Side-chain replacements in a nanobody designed against a putative DNA glycosylase

An isoleucine in a loop of the target, surrounded by several binder side chains, was the most distinctive residue of the site. The target was a putative 3-methyladenine DNA glycosylase from Bacteroidota, possibly a single domain of it, and the binder was a 122-residue nanobody. All structures and changes in binding came from structure prediction, and none was measured.

Target sequence: MLSNDFFEREAPVVAKELIGKVVRRKYGNLWLAAAIVETEAYGSDKGNHAWLGRTAERESMWSPAGTIYMYMSQGGDSFNISVTGGGHVVLIKGGRPWIDKTSSIESLDAMQKLNPGAKGPRPAHKLLAGQALFARALDLKVSAWDGKQFDAEQFFIEDAGYRPKSIIRCRRLGLPKHRAPDLMLRYVDAAHLRSATQNPLGKKAWIAGKDYQRLSWEDLP

Starting nanobody sequence: QVQLVESGGGVVQAGGSLRLSCAASGSGFEIEVMAWYRQAPGNVRRLVAAIFAGSGATNYEDSVRGRFTISRDNAENTVSLQMNSLKPEDTAIYYCNVRAWDFRLRRFVQSWGQGTQVTVSS

Folding the sequences together gives this model.
């Protein structure tokens, strides 16, 4: 599982490097699993709830880096992780099912039963495509995990050997005009855009370099 | 309702290559995942590689990553496993597996092939 040193870095760094990492969640005798497709970084800017002040319900945001921060919104529970900076977090906004020797087809079946669509099971590429969908498909609850540490026996994130070839960096979603809506602090795996909350390349009017940036792992030093 | 026909197994020396193929036929279903499993003597059946039909996303067992490649022909509902740099520990019966949405039953159903033997001699 990822060490606390991974999370003891600034929100944009952690948000980018979480892309392609695998979340594992123990569910009965199964390990539910998803690869992270979409993250948002919340630092010292006005888009971060920390700007509104430290409250009891947000206390986990100021816990040591690597602390789980969860809250319930109108759409359901949301999964965040504390990082360096006091009140700084990374929000997990979307993922895709992950199958390997640890997380089998039975785990995919369980996730689809945990997060059904209105008319039947959600297709695999939409199953975790949104922050509430991500939490629901992995059976993540505020009451169970807010303020807790990752646990190798129950709930953790790991590098399972997948590395995205490129990442789209774009604006965070759902922020009003007065809360820094233009900061480029949303990261999406370019190979799995249909599993993001909103496809960052789905608008034909969007211009490379203005509305989004493509970051490549081929930019080696 | 899904019928699976596997081919391509056999005997090969260590360091050699084989290509397994599995064709899915029938009607009334939509494939979600196609996979290869293997079972060595005295062991349980274990996942080797999987591919999602919709996205093309792939997953591999750690011991085969970089040596094996799973691929799918969407038009023919055929999944293949290219196995390179074979080792004696890859010796097993290899099974094709398909997870598909059955429109009549309105649930996911898994189907298995009969298995094909792969033997890697040292």
């Amino acid at each position: 599982m990822l060490s606390n040193d991974f999370f003891e870095r600034e929100a944009p760094v952690v948000a980018k490097e979480l892309i392609g990492k695998v979340v594992r969640r123990k569910y009965g005798n199964l390990w539910l699993a998803a690869a992270i497709v979409e993250t948002e970084a919340y630092g010292s800017d006005k888009g971060n709830h920390a700007w509104l002040g430290r409250t009891a319900e947000r206390e986990s945001m100021w816990s040591p880096a690597g602390t789980i921060y969860m809250y319930m919104s109108q759409g359901g529970d949301s999964f965040n992780i504390s990082v360096t900076g006091g009140g700084h977090v990374v929000l997990i906004k979307g993922g895709r099912p992950w199958i390997d020797k640890t997380s089998s087809i039975e785990s995919l079946d369980a996730m689809q039963k945990l997060n059904p669509g209105a008319k039947g099971p959600r297709p695999a590429h939409k199953l975790l495509a949104g922050q509430a969908l991500f939490a629901r498909a992995l059976d993540l609850k505020v009451s169970a995990w807010d303020g807790k540490q990752f646990d190798a026996e129950q709930f953790f994130i790991e590098d399972a050997g997948y590395r995205p070839k490129s990442i789209i960096r774009c604006r965070r979603l759902g922020l009003p005009k007065h809360r820094a809506p233009d900061l480029m602090l949303r990261y999406v795996d370019a190979a799995h855009l249909r599993s993001a909350t909103q496809n960052p390349l789905g608008k034909k009017a969007w211009i490379a370099g203005k509305d989004y940036q493509r970051l490549s792992w081929e930019d080696l030093p | 309702q899904v019928q699976l026909v596997e081919s391509g197994g056999g005997v090969v020396q260590a360091g050699g290559s084989l290509r397994l193929s599995c064709a899915a036929s029938g009607s009334g279903f939509e494939i979600e995942v196609m996979a290869w499993y293997r079972q060595a003597p005295g062991n349980v059946r274990r996942l080797v590689a999987a591919i999602f039909a919709g996205s093309g996303a792939t997953n591999y067992e750690d011991s085969v990553r970089g040596r094996f490649t799973i691929s799918r022909d969407n038009a023919e509902n055929t999944v293949s496993l290219q196995m390179n740099s074979l080792k004696p520990e890859d010796t097993a019966i290899y099974y094709c597996n398909v997870r598909a949405w059955d429109f009549r039953l309105r649930r996911f159903v898994q189907s298995w092939g009969q298995g094909t033997q792969v033997t890697v001699s040292s």

Numbering is sequential along each chain and follows no antibody scheme. That isoleucine, target Ile99, lay against binder Val33, Leu47, Phe52 and Asn59. Nearby, helical target residues Ile105, Glu106, Leu108, Asp109 and Gln112 faced the binder's CDR3, while target Pro121 and Ala124 extended the site. Each variant was made from, and compared with, the current lead, initially the starting design.

Binding to the target under Glu32→Gln was predicted to be severely impaired. In CDR1, binder Glu32 had hydrogen-bonded to target Gln112 and rested against Ala124, whereas the variant could not be placed on the target with confidence. Glutamine removes the charge but keeps the shape and can still form hydrogen bonds, so the contacts did not explain a loss this large.

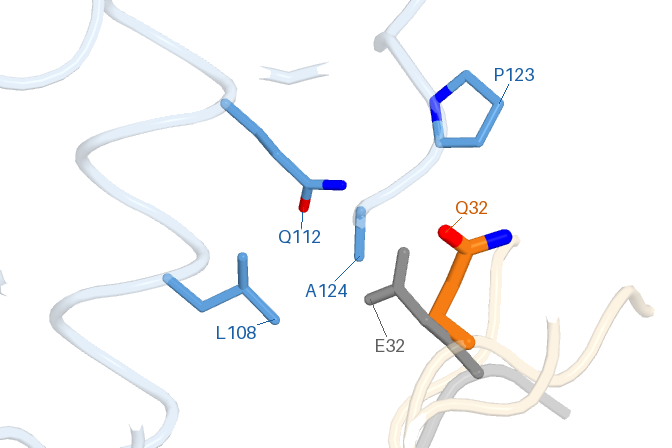
Glu32→Gln near target Leu108, Gln112, Pro123 and Ala124, with the old side chain in gray, the new one in orange and target residues in blue. In every panel, a dashed line is a polar contact in that particular model; only those that persist from model to model count as bonds in the text.

The Gln110→Leu variant was expected to bind about as well as the current lead. Binder Gln110, in CDR3, had touched target Ile105 and hydrogen-bonded to Glu106. Leucine kept only the nonpolar contact, suggesting that the hydrogen bond contributed little or that a more hydrophobic neighbor for Ile105 made up for it. The replacement was not kept.

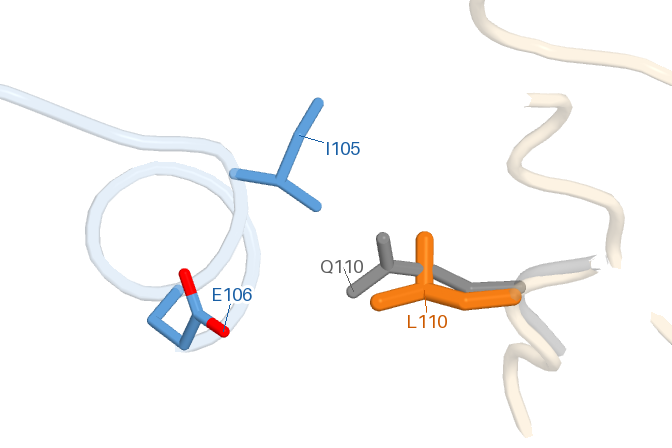
Gln110→Leu beside target Ile105 and Glu106.

The predicted outcome of Val33→Ile/Arg99→Leu was a large loss of binding, and no reliable complex emerged. Binder Val33, in CDR1, had contacted target Ile99 and Ile105. Binder Arg99, in CDR3, had lain along target Ile105, Leu108 and Asp109, forming a salt bridge with Asp109 and a hydrogen bond with Gln112. Leucine can make neither polar interaction, and isoleucine adds bulk, but the loss could not be assigned to either replacement.

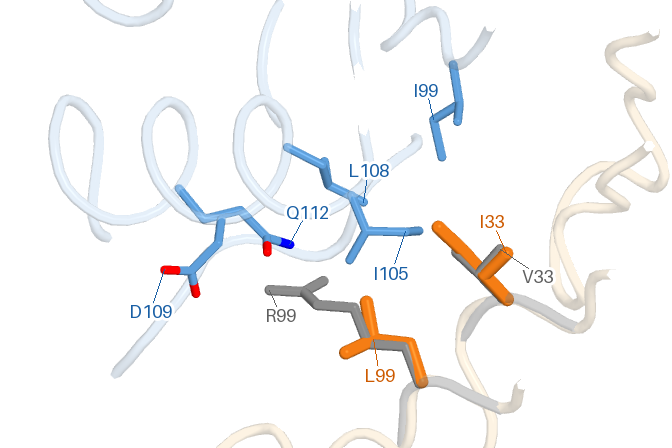
Val33→Ile/Arg99→Leu, overlaid on the earlier design's pose, with target Ile99, Ile105, Leu108, Asp109 and Gln112.

As a result of Asn59→Val, computed affinity fell sharply. Binder Asn59, in CDR2, had sat against target Trp98 and Ile99, and with valine the binding mode became uncertain. Although those neighbors are hydrophobic, a side chain that branches so near the backbone may have fitted poorly against them.

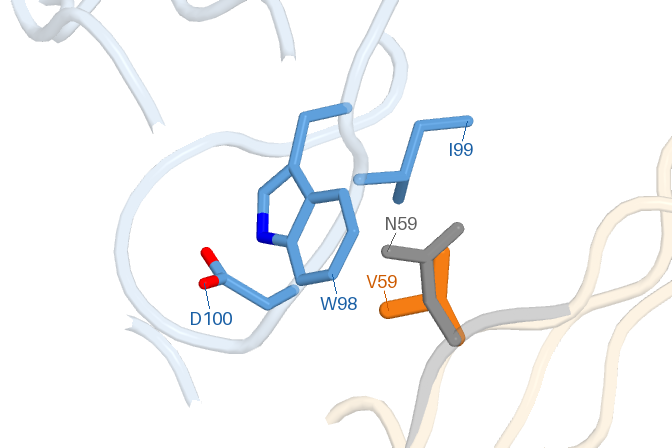
Asn59→Val, superimposed on the earlier design's pose, near target Trp98, Ile99 and Asp100.

The Arg106→Leu variant was modelled as binding the target far worse, without a dependable pose. Binder Arg106, in CDR3, had only grazed target Lys119, too slight a contact to account for the result. An effect on the conformation of CDR3 was possible but was not shown.

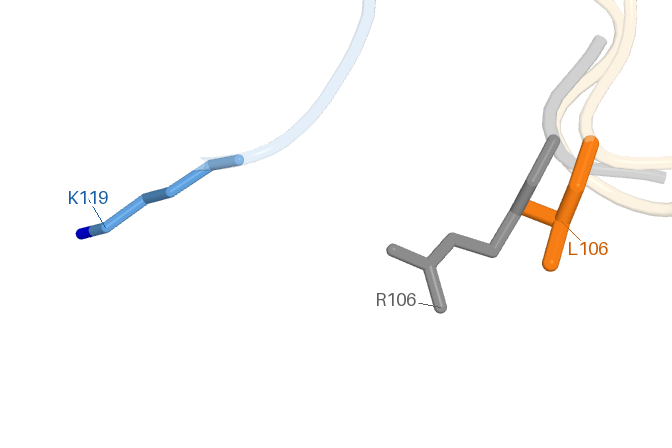
Arg106→Leu next to target Lys119.

Phe52→Gln rendered the binder much less potent in the prediction. The ring of binder Phe52, in CDR2, had covered a nonpolar patch formed by target Pro97, Ile99, Leu108 and Ala124, and the variant found no settled position on the target. A flexible, polar amide was presumably a poor substitute for a broad hydrophobic face.

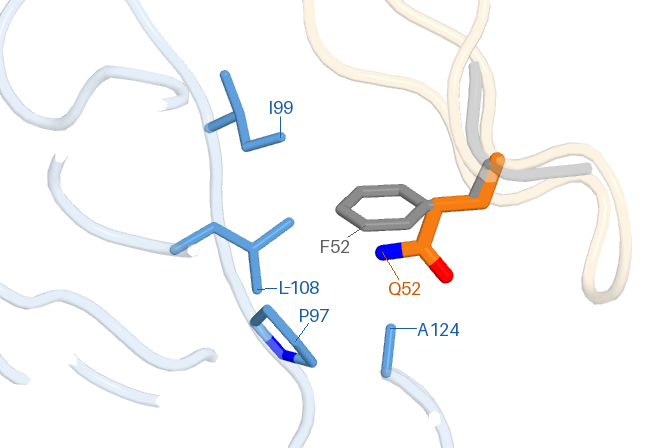
Phe52→Gln, placed on the earlier design's pose, among target Pro97, Ile99, Leu108 and Ala124.

Modelled binding under Val33→Thr was heavily impaired, and the geometry of the complex was left in doubt. Threonine is close to valine in shape but exchanges a methyl group for a hydroxyl. Where binder Val33 had met target Ile99 and Ile105, that hydroxyl would probably have lacked a polar partner.

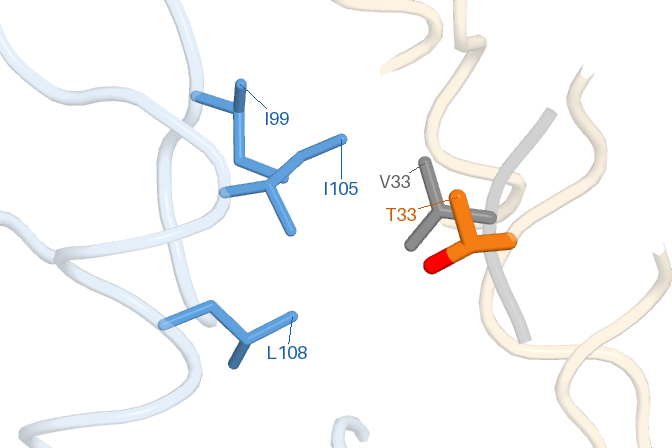
Val33→Thr with target Ile99, Ile105 and Leu108.

The Glu32→Met/Asn59→Tyr variant was expected to bind far less tightly than the current lead, and it gave no trustworthy pose. Methionine could not reproduce the hydrogen bond from binder Glu32 to target Gln112, while tyrosine introduced a large ring where binder Asn59 had met target Trp98 and Ile99. Either or both could have been responsible. The starting design remained the current lead.

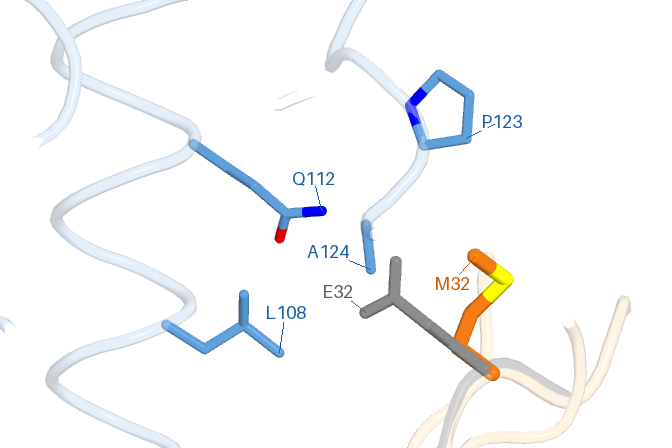
The Glu32→Met replacement, overlaid on the earlier design's pose, near target Leu108, Gln112, Pro123 and Ala124.

The computed outcome of Gly54→Ala was a gain in binding. Binder Gly54, in CDR2, had made no consistent contact with the target, whereas alanine brushed target His125 and Arg194. The added methyl group may have filled a little space at the edge of the interface or stiffened the loop, since such light contacts hardly explained the gain alone. This variant became the current lead.

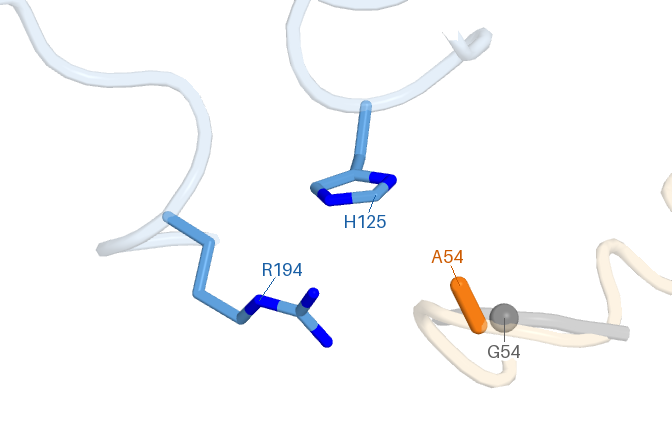
Gly54→Ala beside target His125 and Arg194.

With Phe52→Arg, predicted affinity dropped steeply. In the current lead, binder Phe52 lay against target Pro97, Ile99 and Ala124, but the arginine variant could not be positioned reliably. As with glutamine, the likely cause was the loss of a hydrophobic ring from a nonpolar patch, here compounded by a charge.

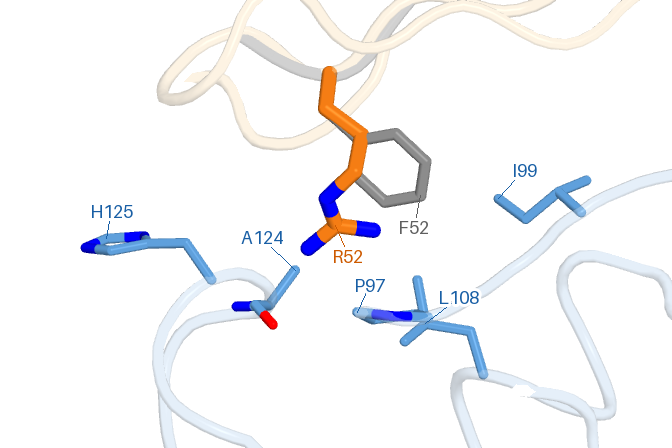
Phe52→Arg, superimposed on the earlier design's pose, with target Pro97, Ile99, Leu108, Ala124 and His125.

The Glu32→Met variant was predicted to bind far worse and yielded no convincing complex. In the current lead, binder Glu32 rested on target Ala124 and hydrogen-bonded both to its backbone and to Gln112. Methionine offers similar length without a comparable polar tip, which suggested that these bonds mattered. It might therefore have sufficed to cause the earlier loss with Glu32→Met/Asn59→Tyr, leaving the effect of that tyrosine unknown.

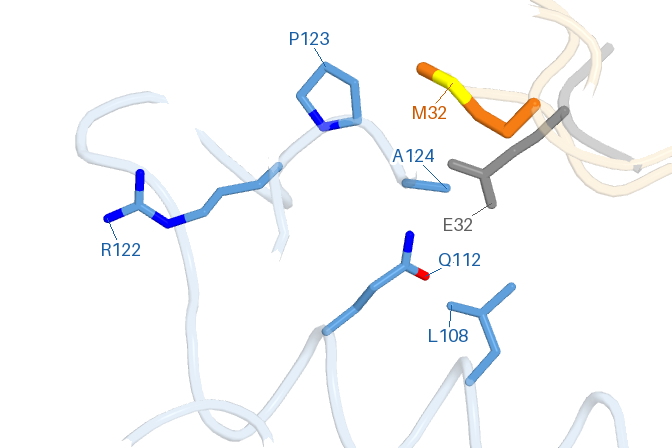
Glu32→Met near target Leu108, Gln112, Arg122, Pro123 and Ala124.

Arg99→Tyr made the binder more potent in the model. Binder Arg99 had contacted target Ile105 and Leu108, with a salt bridge to Asp109 and a hydrogen bond to Gln112. Tyrosine gave up both polar interactions, but lay across Ile105, Leu108 and Asp109 and formed a hydrogen bond to Asp109. A rigid ring with a polar tip appeared to suit this partly hydrophobic, partly acidic helix surface. The variant became the current lead, carrying Ala54 and Tyr99.

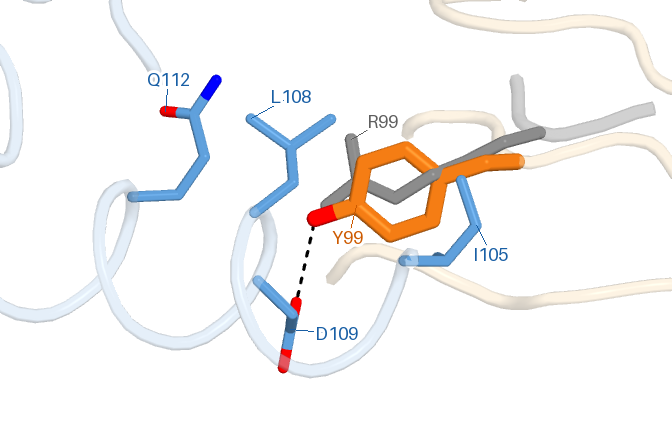
Arg99→Tyr against target Ile105, Leu108, Asp109 and Gln112.

Binding under Glu32→Gln/Asn59→Ala was predicted to improve. Binder Gln32 preserved the hydrogen bond to target Gln112 and the contact with Ala124, and added a hydrogen bond to the backbone of Arg122, plausibly because an amide can donate to a carbonyl where a carboxylate cannot. Binder Asn59 had lain against target Trp98 and Ile99 and hydrogen-bonded to the Ile99 backbone, whereas alanine only skimmed Ile99. Binder Val33 also lost contact with target Ile105, and binder Leu47 with target Ile99.

Glu32→Gln alone had fared very badly in the starting design, so its effect evidently depended on context, whether from Ala59, Ala54 or Tyr99. Neither new replacement could be credited separately, and both were carried into the current lead.

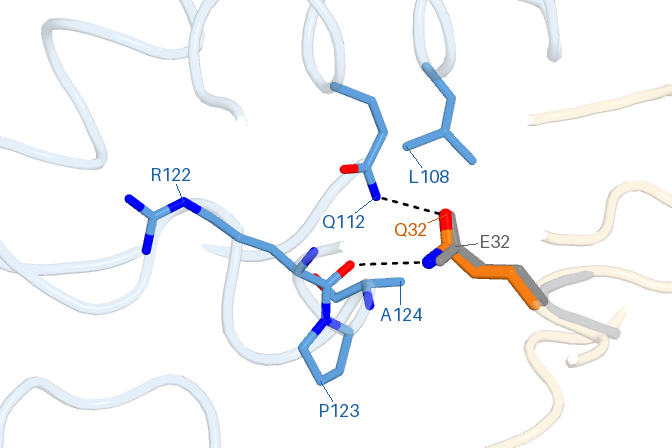
The Glu32→Gln replacement with target Leu108, Gln112, Arg122, Pro123 and Ala124.

The Tyr99→Phe variant was expected to bind much less tightly than the current lead, and its placement on the target was uncertain. Phenylalanine retained the ring that had covered target Ile105, Leu108 and Asp109, but lacked the hydroxyl that bonded to Asp109. This implied that binder position 99 needed a hydrogen-bond donor for that carboxylate, a role filled by both arginine and tyrosine.

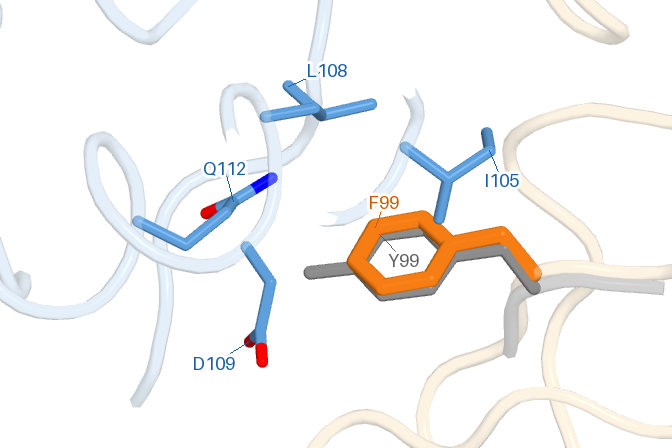
Tyr99→Phe beside target Ile105, Leu108, Asp109 and Gln112.

The modelled outcome of Ala50→Pro was no real change in binding. Binder Ala50, in CDR2, had made only glancing contact with target Ile99, and proline sat against it more fully. The extra nonpolar contact may have been too small to matter, or offset by the constraint that proline places on the backbone. The replacement was not kept.

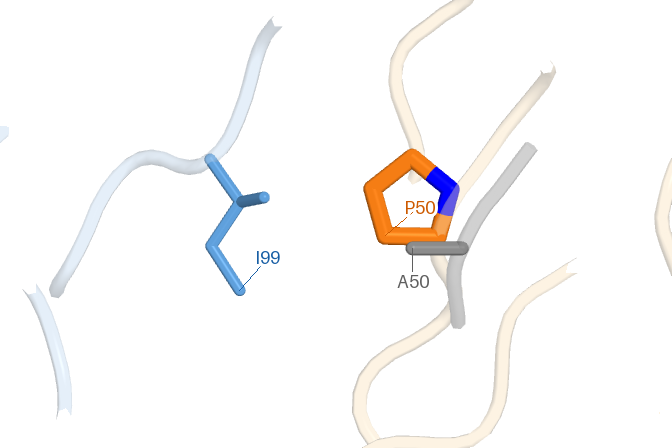
Ala50→Pro next to target Ile99.

The best design overall thus carried Glu32→Gln/Gly54→Ala/Asn59→Ala/Arg99→Tyr. It was predicted to bind far better than the starting design, and its interface was modelled with confidence.

Final nanobody sequence: QVQLVESGGGVVQAGGSLRLSCAASGSGFEIQVMAWYRQAPGNVRRLVAAIFAASGATAYEDSVRGRFTISRDNAENTVSLQMNSLKPEDTAIYYCNVYAWDFRLRRFVQSWGQGTQVTVSS

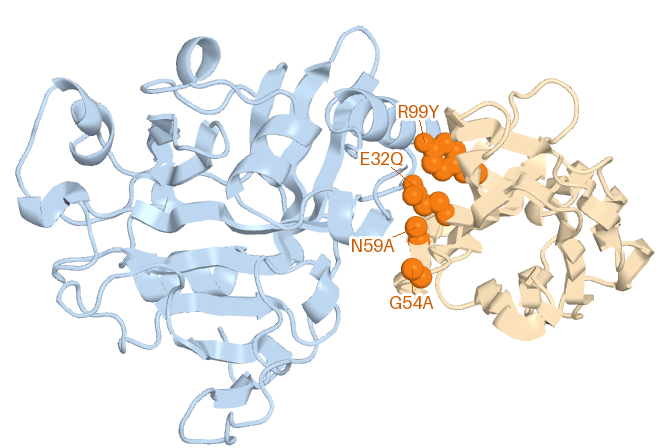
The whole final complex, with the target in pale blue, the binder in pale orange and the side chains that differ from the start as orange spheres.

For this target, the predictions favored hydrophobic cover around its Ile99, supplied by binder Val33 and by Phe52, which also reached target Pro97 and Ala124. At binder position 99 they favored tyrosine, with a ring for target Ile105 and Leu108 and a hydroxyl for Asp109. At position 32 they favored a side chain able to hydrogen-bond to target Gln112 and the nearby backbone, with glutamine preferred only in the company of Ala54, Ala59 and Tyr99. Alanine was favored over glycine at position 54 and accommodated at 59. Binder Trp101 and Phe108 against target Pro121, and binder Leu47 against target Asp100, completed the interface but were never varied, while Leu110 and Pro50 were tolerated without benefit.

The predictions argued against polar or charged replacements of binder Val33 and Phe52, methionine at 32, valine at 59, leucine in place of the seemingly peripheral Arg106, and any side chain at 99 unable to donate a hydrogen bond to target Asp109.